The target is the bacterial transcriptional regulator MraZ.

Target sequence: MNSFRGRYTNKIDSKGRVSVPAKFRAVSIAQGLNGIICFPPLSEGKFIEGCGPAFSEEIDRMLDRLDPFSEERDMLASVLLGESAELMFDADGRVNLPDNLRELAGLTDEVVFVGAGPRFQIWEPGAYAAFAVEAQKRVPGFRELLKSTQASLRPEGGGGR

Starting binder: SRSDDESEVFSILMSLAIKLAKRMKKSGNKEKARRFIRFMLRKFGQAPENDEDIQELRRILASL

Structure prediction before any mutation:
Amino acid sequence: MNSFRGRYTNKIDSKGRVSVPAKFRAVSIAQGLNGIICFPPLSEGKFIEGCGPAFSEEIDRMLDRLDPFSEERDMLASVLLGESAELMFDADGRVNLPDNLRELAGLTDEVVFVGAGPRFQIWEPGAYAAFAVEAQKRVPGFRELLKSTQASLRPEGGGGR
Amino acid sequence: SRSDDESEVFSILMSLAIKLAKRMKKSGNKEKARRFIRFMLRKFGQAPENDEDIQELRRILASL
């Protein structure tokens, strides 16, 4: 099982250094990187997307299936690859979060790492709490959505292609 | 094999595609937006018709 699970709150110092949870480090290291890969959210939101090399390699494989000389492929790659940052662990398991990502997520002195399966997110604690409250208000509608999509979540023959 | 990673990458690609299409529309690059959306729908548009992101791309295309 190589999933990012759980929620962990850690302090971040004024230079942007923060300890990555040991369980998240173990997942990424098992995938072959002594670090994590971070990028801005690709949807609306004020958080940082995080993953290990396995998820990043799946992005690479999907991009490699596109015409390598198409403008469309280049536009996708400029965001997915060009705006990503590979952040190496130091001896204490810390990474240095870049200024632009810290500013985007509104980080000050604490961050919340939130596991989401093949990837994770990094949040400001107040922003995450506010997000969680709004998500709880939508739980009944979300459950109805899950019922309607269960037949289409098959491993093969369903959606996507 | 599990389809969770592929499903998550698909979701990320669609979110990005919608964001880029909206940016091109707002900047007046309608023909570029149309070509981009058609490219994405050709490669990925076999998702179920009720897929929210695919439907959003179709709505943007119709608005160009």

All structures and binding effects described here are predicted by computation, not measured in a lab.

Q: What happens when the binder takes I12V and L20F in its first helix and F44Y in its second?

A: This mutant is a predicted loss, so the starting design remains the running best. V12 keeps isoleucine's contacts with the target's L42, F55 and R119, and F20 reaches beyond M75 to L76 and V79. Y44 holds the target's L66 but lets go of M62. That lost contact may matter, though no single swap can be blamed.

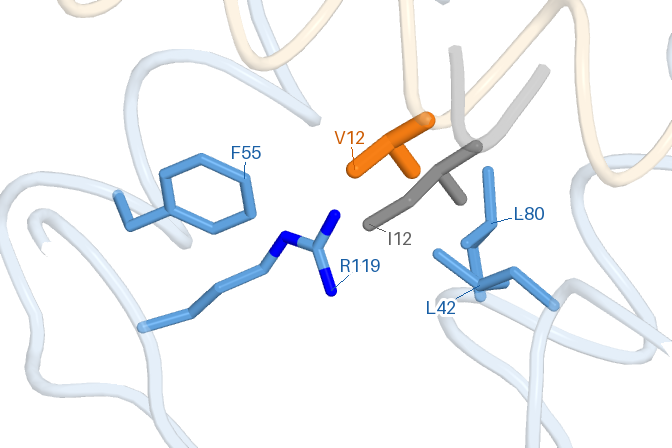
I12V beside the target's L42, F55, L80 and R119, with the old side chain gray, the new one orange and target residues blue. These views use one predicted model apiece and draw its polar contacts as dashes; some don't hold up in repeat predictions, and the text doesn't count them.

Q: How does the binder fare with D5Y and V9F in the first helix and A47G in a loop?

A: The predicted loss is large, and the complex cannot be modelled reliably. The original V9 nestles among the target's F55, E58, I59 and M62, while D5 and A47 only graze the target. Two new aromatic rings a turn apart may crowd this end of the interface.

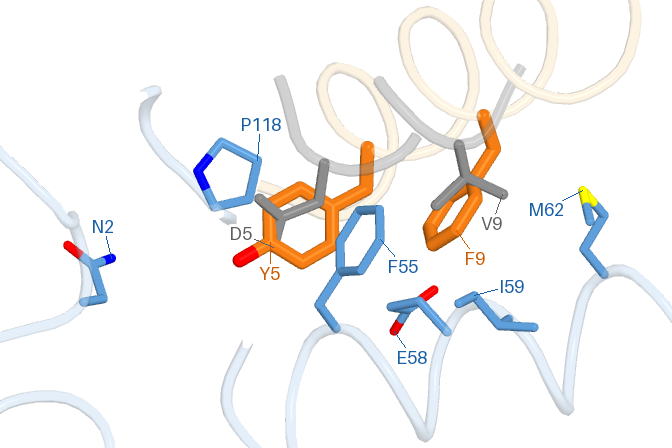
V9F and D5Y with the target's F55, E58, I59, M62 and P118.

Q: What does L13F do in the first helix?

A: It is predicted to be neutral and is not kept. Leucine touches the target's M62 and L76, and phenylalanine adds I59, L63 and L80. This hydrophobic patch apparently has room for a ring, but the wider contact brings no clear benefit.

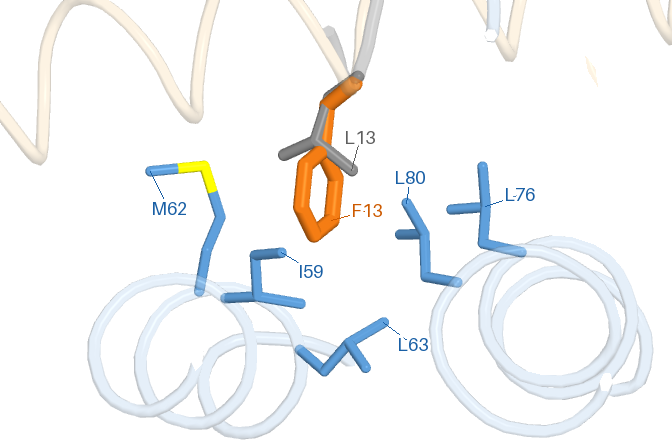
L13F among the target's I59, M62, L63, L76 and L80.

Q: And P48T, in the binder's loop?

A: The score hardly moves, and the running best stays. Proline only brushes the target's G159, and threonine finds no lasting partner. A salt bridge appears between the binder's K43 and the target's D67, without evident payoff.

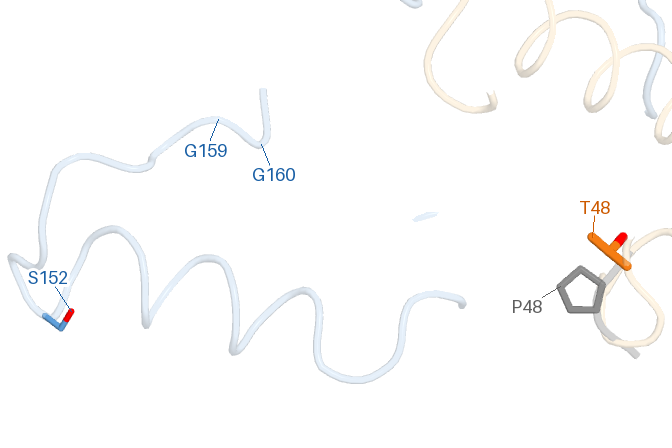
P48T near the target's S152, G159 and G160.

Q: What comes of I12Y in the first helix with K43V and F44Q in the second?

A: The mutant is far inferior by the score, with no dependable placement on the target. Tyrosine may be too bulky for isoleucine's spot among the target's L42, F55 and R119. Glutamine also replaces a ring that covers the target's M62 and L66, and valine shortens the side chain next door, so the cause is unresolved.

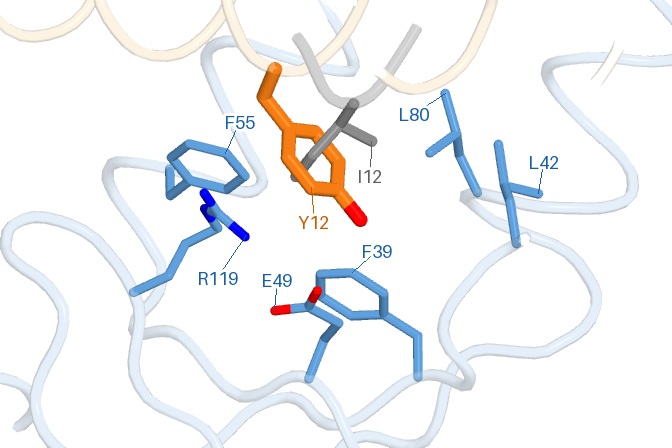
I12Y with the target's L42, E49, F55, L80 and R119.

Q: What about D5A and V9A in the first helix, together with the loop swap A47G?

A: The combination is predicted to be neutral and is set aside. A5 sits lightly against the target, and G47 has no regular contact. A9 still meets the target's F55, E58 and I59, but M62 slips away from the binder's positions 9, 13 and 44. Since A47G is tolerated here, the aromatic swaps look like the likelier trouble in the earlier mutant that shared it.

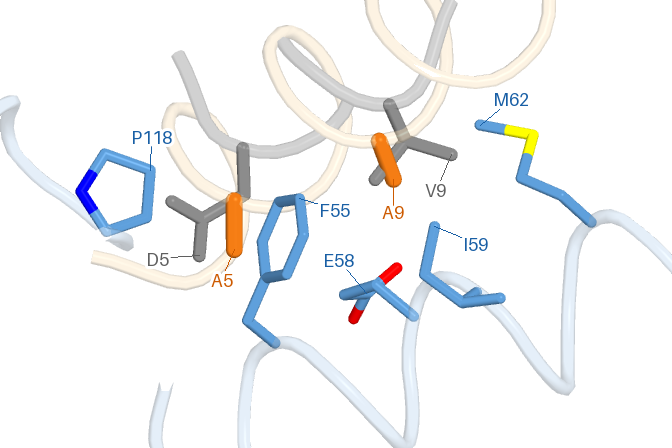
V9A and D5A beside the target's F55, E58, I59, M62 and P118.

Q: Does S27A, late in the first helix, make a difference?

A: No real change is predicted, so serine stays. Neither side chain has a persistent contact with the target, which probably explains the indifference.

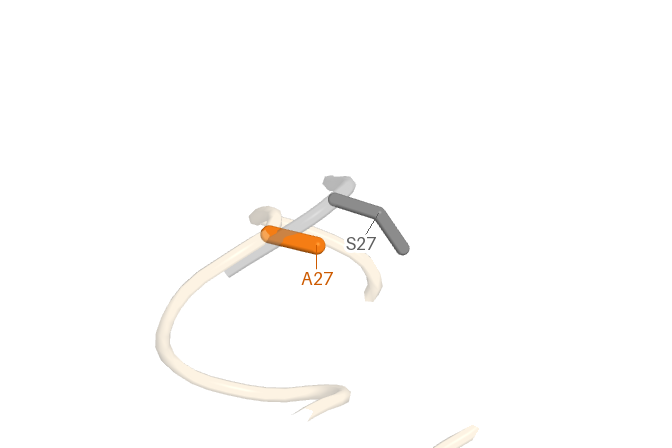
S27A, with no target residue near enough to draw.

Q: How does V9I play out in the first helix?

A: It is predicted to be deleterious and is dropped. Isoleucine keeps the target's F55, E58 and M62 but loses I59, and the binder shifts position. Alanine was tolerated here and phenylalanine appeared in a large loss, which suggests little room for anything bigger than valine.

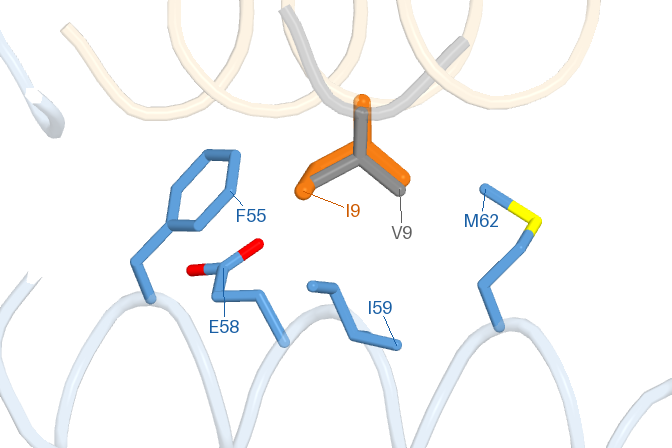
V9I against the target's F55, E58, I59 and M62.

Q: What is the effect of F39A in the binder's second helix?

A: The prediction is essentially flat, and the swap is not kept. Alanine gives up the target's L66 but stays against E72, while the binder's F44 picks up the target's R65. The ring at 39 seems dispensable.

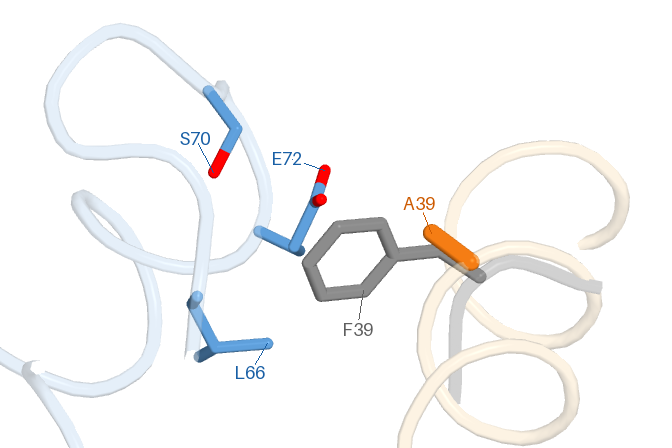
F39A near the target's L66, S70 and E72.

Q: And F36I, one turn earlier in that helix?

A: This one is a predicted loss, so phenylalanine stays. The ring spans the target's E72, M75 and L76, whereas isoleucine misses L76. The binder's L20 also loses the target's M75, and new contacts from the binder's E8 and S15 evidently do not compensate. The ring's reach probably helps seat both helices on this patch.

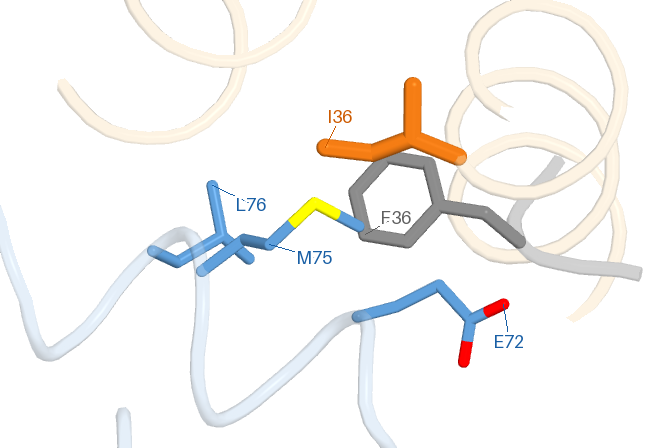
F36I with the target's E72, M75 and L76.

Q: What do I12V, L16F and M24G, all in the first helix, do together?

A: They bring a large predicted loss and no trustworthy model of the complex. L16 lies amid the target's L42, L76, V79 and L80, where a ring may not fit. Glycine removes the side chain that meets the target's M75 and tends to destabilize helices. Either could contribute, as could the smaller valine at 12.

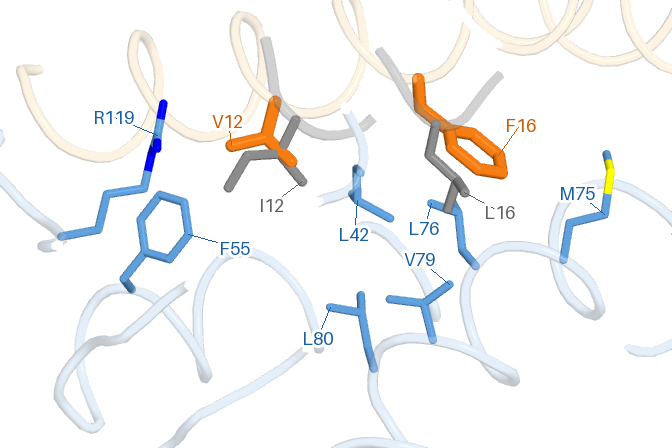
I12V and L16F with the target's L42, F55, M75, L76, V79, L80 and R119.

Q: How does I12Q fare in the first helix?

A: It is predicted to be beneficial and becomes the running best. Glutamine keeps the target's L42 and R119 while giving up F55. The binder's E8 and S15 settle against the target's R119 and S43, respectively, and the binder's R23 forms a salt bridge with the target's E44. A flexible chain with a polar tip may suit this spot, between hydrophobic residues and an arginine, better than isoleucine, valine or tyrosine does.

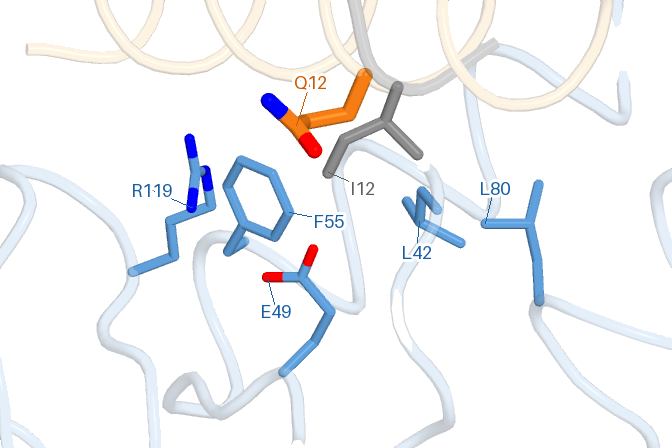
I12Q beside the target's L42, E49, F55, L80 and R119.

Q: With Q12 in place, what follows from L16A and L20I in the first helix and K43N in the second?

A: The mutant is superior by the score, and all three swaps carry forward. A16 keeps the target's V79 and L80 but loses L76 and L42, including a backbone hydrogen bond to the latter. I20 extends from the target's M75 to L76 and V79. N43 still touches the target's L66, without lysine's hydrogen bond to the R65 backbone. Meanwhile, the binder's Q12 trades the target's L42 for F55.

Less bulk at 16 may let the helix sit more comfortably. However, F20 reached the same target residues as I20 in a mutant that lost, so those contacts alone are no guarantee, and the credit belongs to the set.

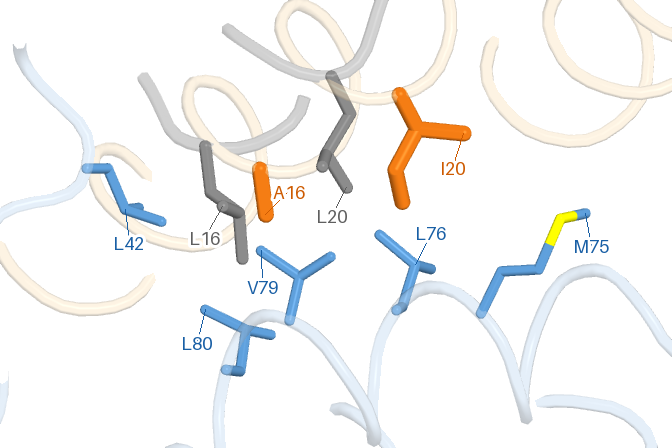
L16A and L20I with the target's L42, M75, L76, V79 and L80.

Q: What does A16D do at that same first-helix position?

A: It is predicted to be strongly deleterious, so alanine stays. Aspartate leaves the target's V79 and L80 for L42 and a salt bridge with R119, and the binder moves. The binder's E8 loses its own bridge to that arginine, while the binder's K19 ends up near the arginine's like charge. The hydrophobic patch probably cannot accommodate a carboxylate.

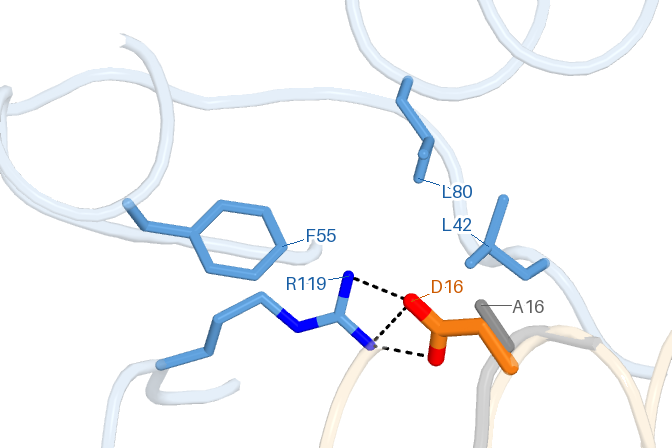
A16D with the target's L42, F55, L80 and R119, the old binder overlaid on the new pose.

Q: What about K32R in the second helix?

A: It is predicted to be neutral, and lysine is retained. Both residues form a salt bridge with the target's E71, so either positive side chain seems to serve.

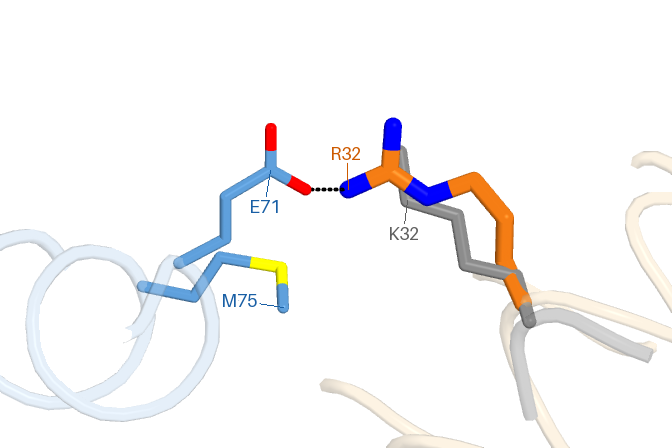
K32R near the target's E71 and M75.

Q: How does D5L, near the start of the first helix, turn out?

A: It gives a predicted gain and joins the running best. Aspartate only skims the target's A54, F55 and P118, whereas leucine rests against A54, F55 and E58. The binder's R2 gains a salt bridge to the target's E58, and Q12 exchanges contact with the target's R119 for L42. Leucine plausibly covers this partly hydrophobic surface while removing a negative charge near a glutamate. Alanine, in its neutral mutant, may have been too short to help.

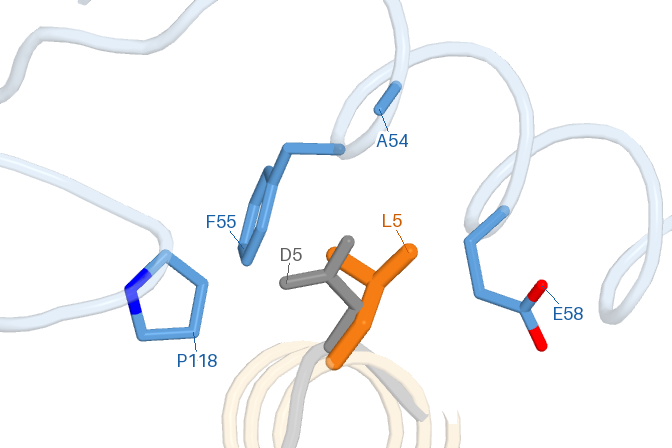
D5L beside the target's A54, F55, E58 and P118.

Q: What happens with E8S in the first helix plus K32R and F39V in the second?

A: The mutant is about level by the score and is not adopted. S8 keeps the target's P118 but loses the salt bridge to R119, R32 preserves the bridge to E71, and V39 retains only E72. New contacts elsewhere, including a hydrogen bond from the binder's N43 to the target's R65 backbone, may offset the losses.

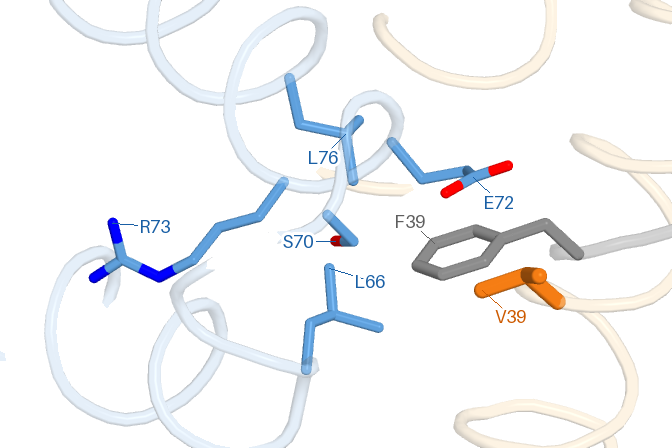
F39V with the target's L66, S70, E72, R73 and L76.

Q: What is the result of L5W and A16M in the first helix with F39N in the second?

A: A large loss is predicted, and no convincing bound arrangement emerges, so the swaps are discarded. Tryptophan may be too big for leucine's place by the target's A54, F55 and E58, echoing the earlier mutant with tyrosine there. Methionine restores bulk beside the target's V79 and L80, and asparagine puts a polar group near L66. Their separate effects are unknown.

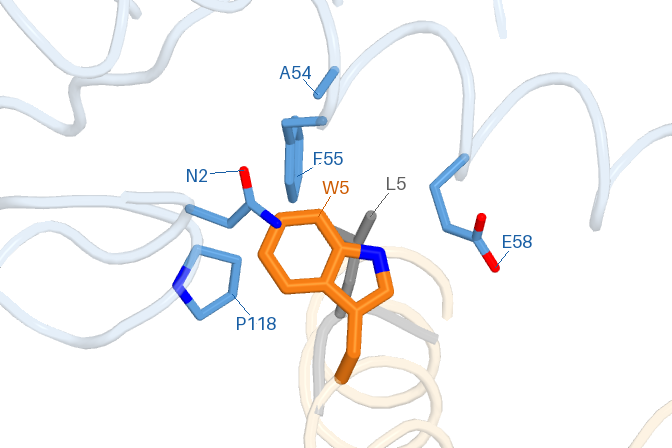
L5W with the target's A54, F55, E58 and P118.

The best design overall carries D5L, I12Q, L16A, L20I and K43N. It is far superior to the start by the score, and its interface is predicted with confidence.

Final binder: SRSDLESEVFSQLMSAAIKIAKRMKKSGNKEKARRFIRFMLRNFGQAPENDEDIQELRRILASL

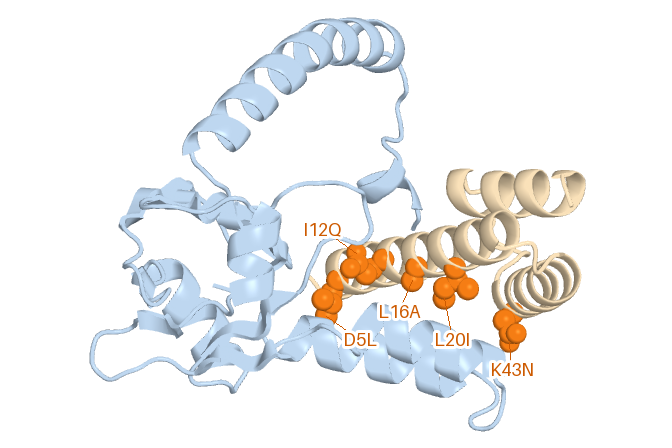
The final complex, with the target pale blue, the binder pale orange and side chains that differ from the start as orange spheres.

Against MraZ, the predictions favor a first helix lined with modestly sized hydrophobic side chains: leucine at 5 and valine at 9 around the target's F55 and E58, and leucine or phenylalanine at 13 by L76. They also favor alanine at 16 and isoleucine at 20 along the target's L76, V79 and L80, though these were only tested together, alongside N43. Position 12 does best with glutamine, which in the final model touches the target's L42 and F55 and hydrogen bonds to R119.

On the second helix, the predictions favor keeping phenylalanine at 36 over the target's M75 and L76, while position 39 tolerates smaller hydrophobic residues. The binder's M40 and F44 add contacts with the target's L76 and L66, respectively. Salt bridges join the binder's R2, E8 and K32 to the target's E58, R119 and E71, though the one from E8 appears expendable.

The clearest swaps to avoid are aspartate at 16 and isoleucine at 9 or 36. Aromatic rings at 5, 9, 12 and 16 are suspect too, although each appeared only alongside other swaps.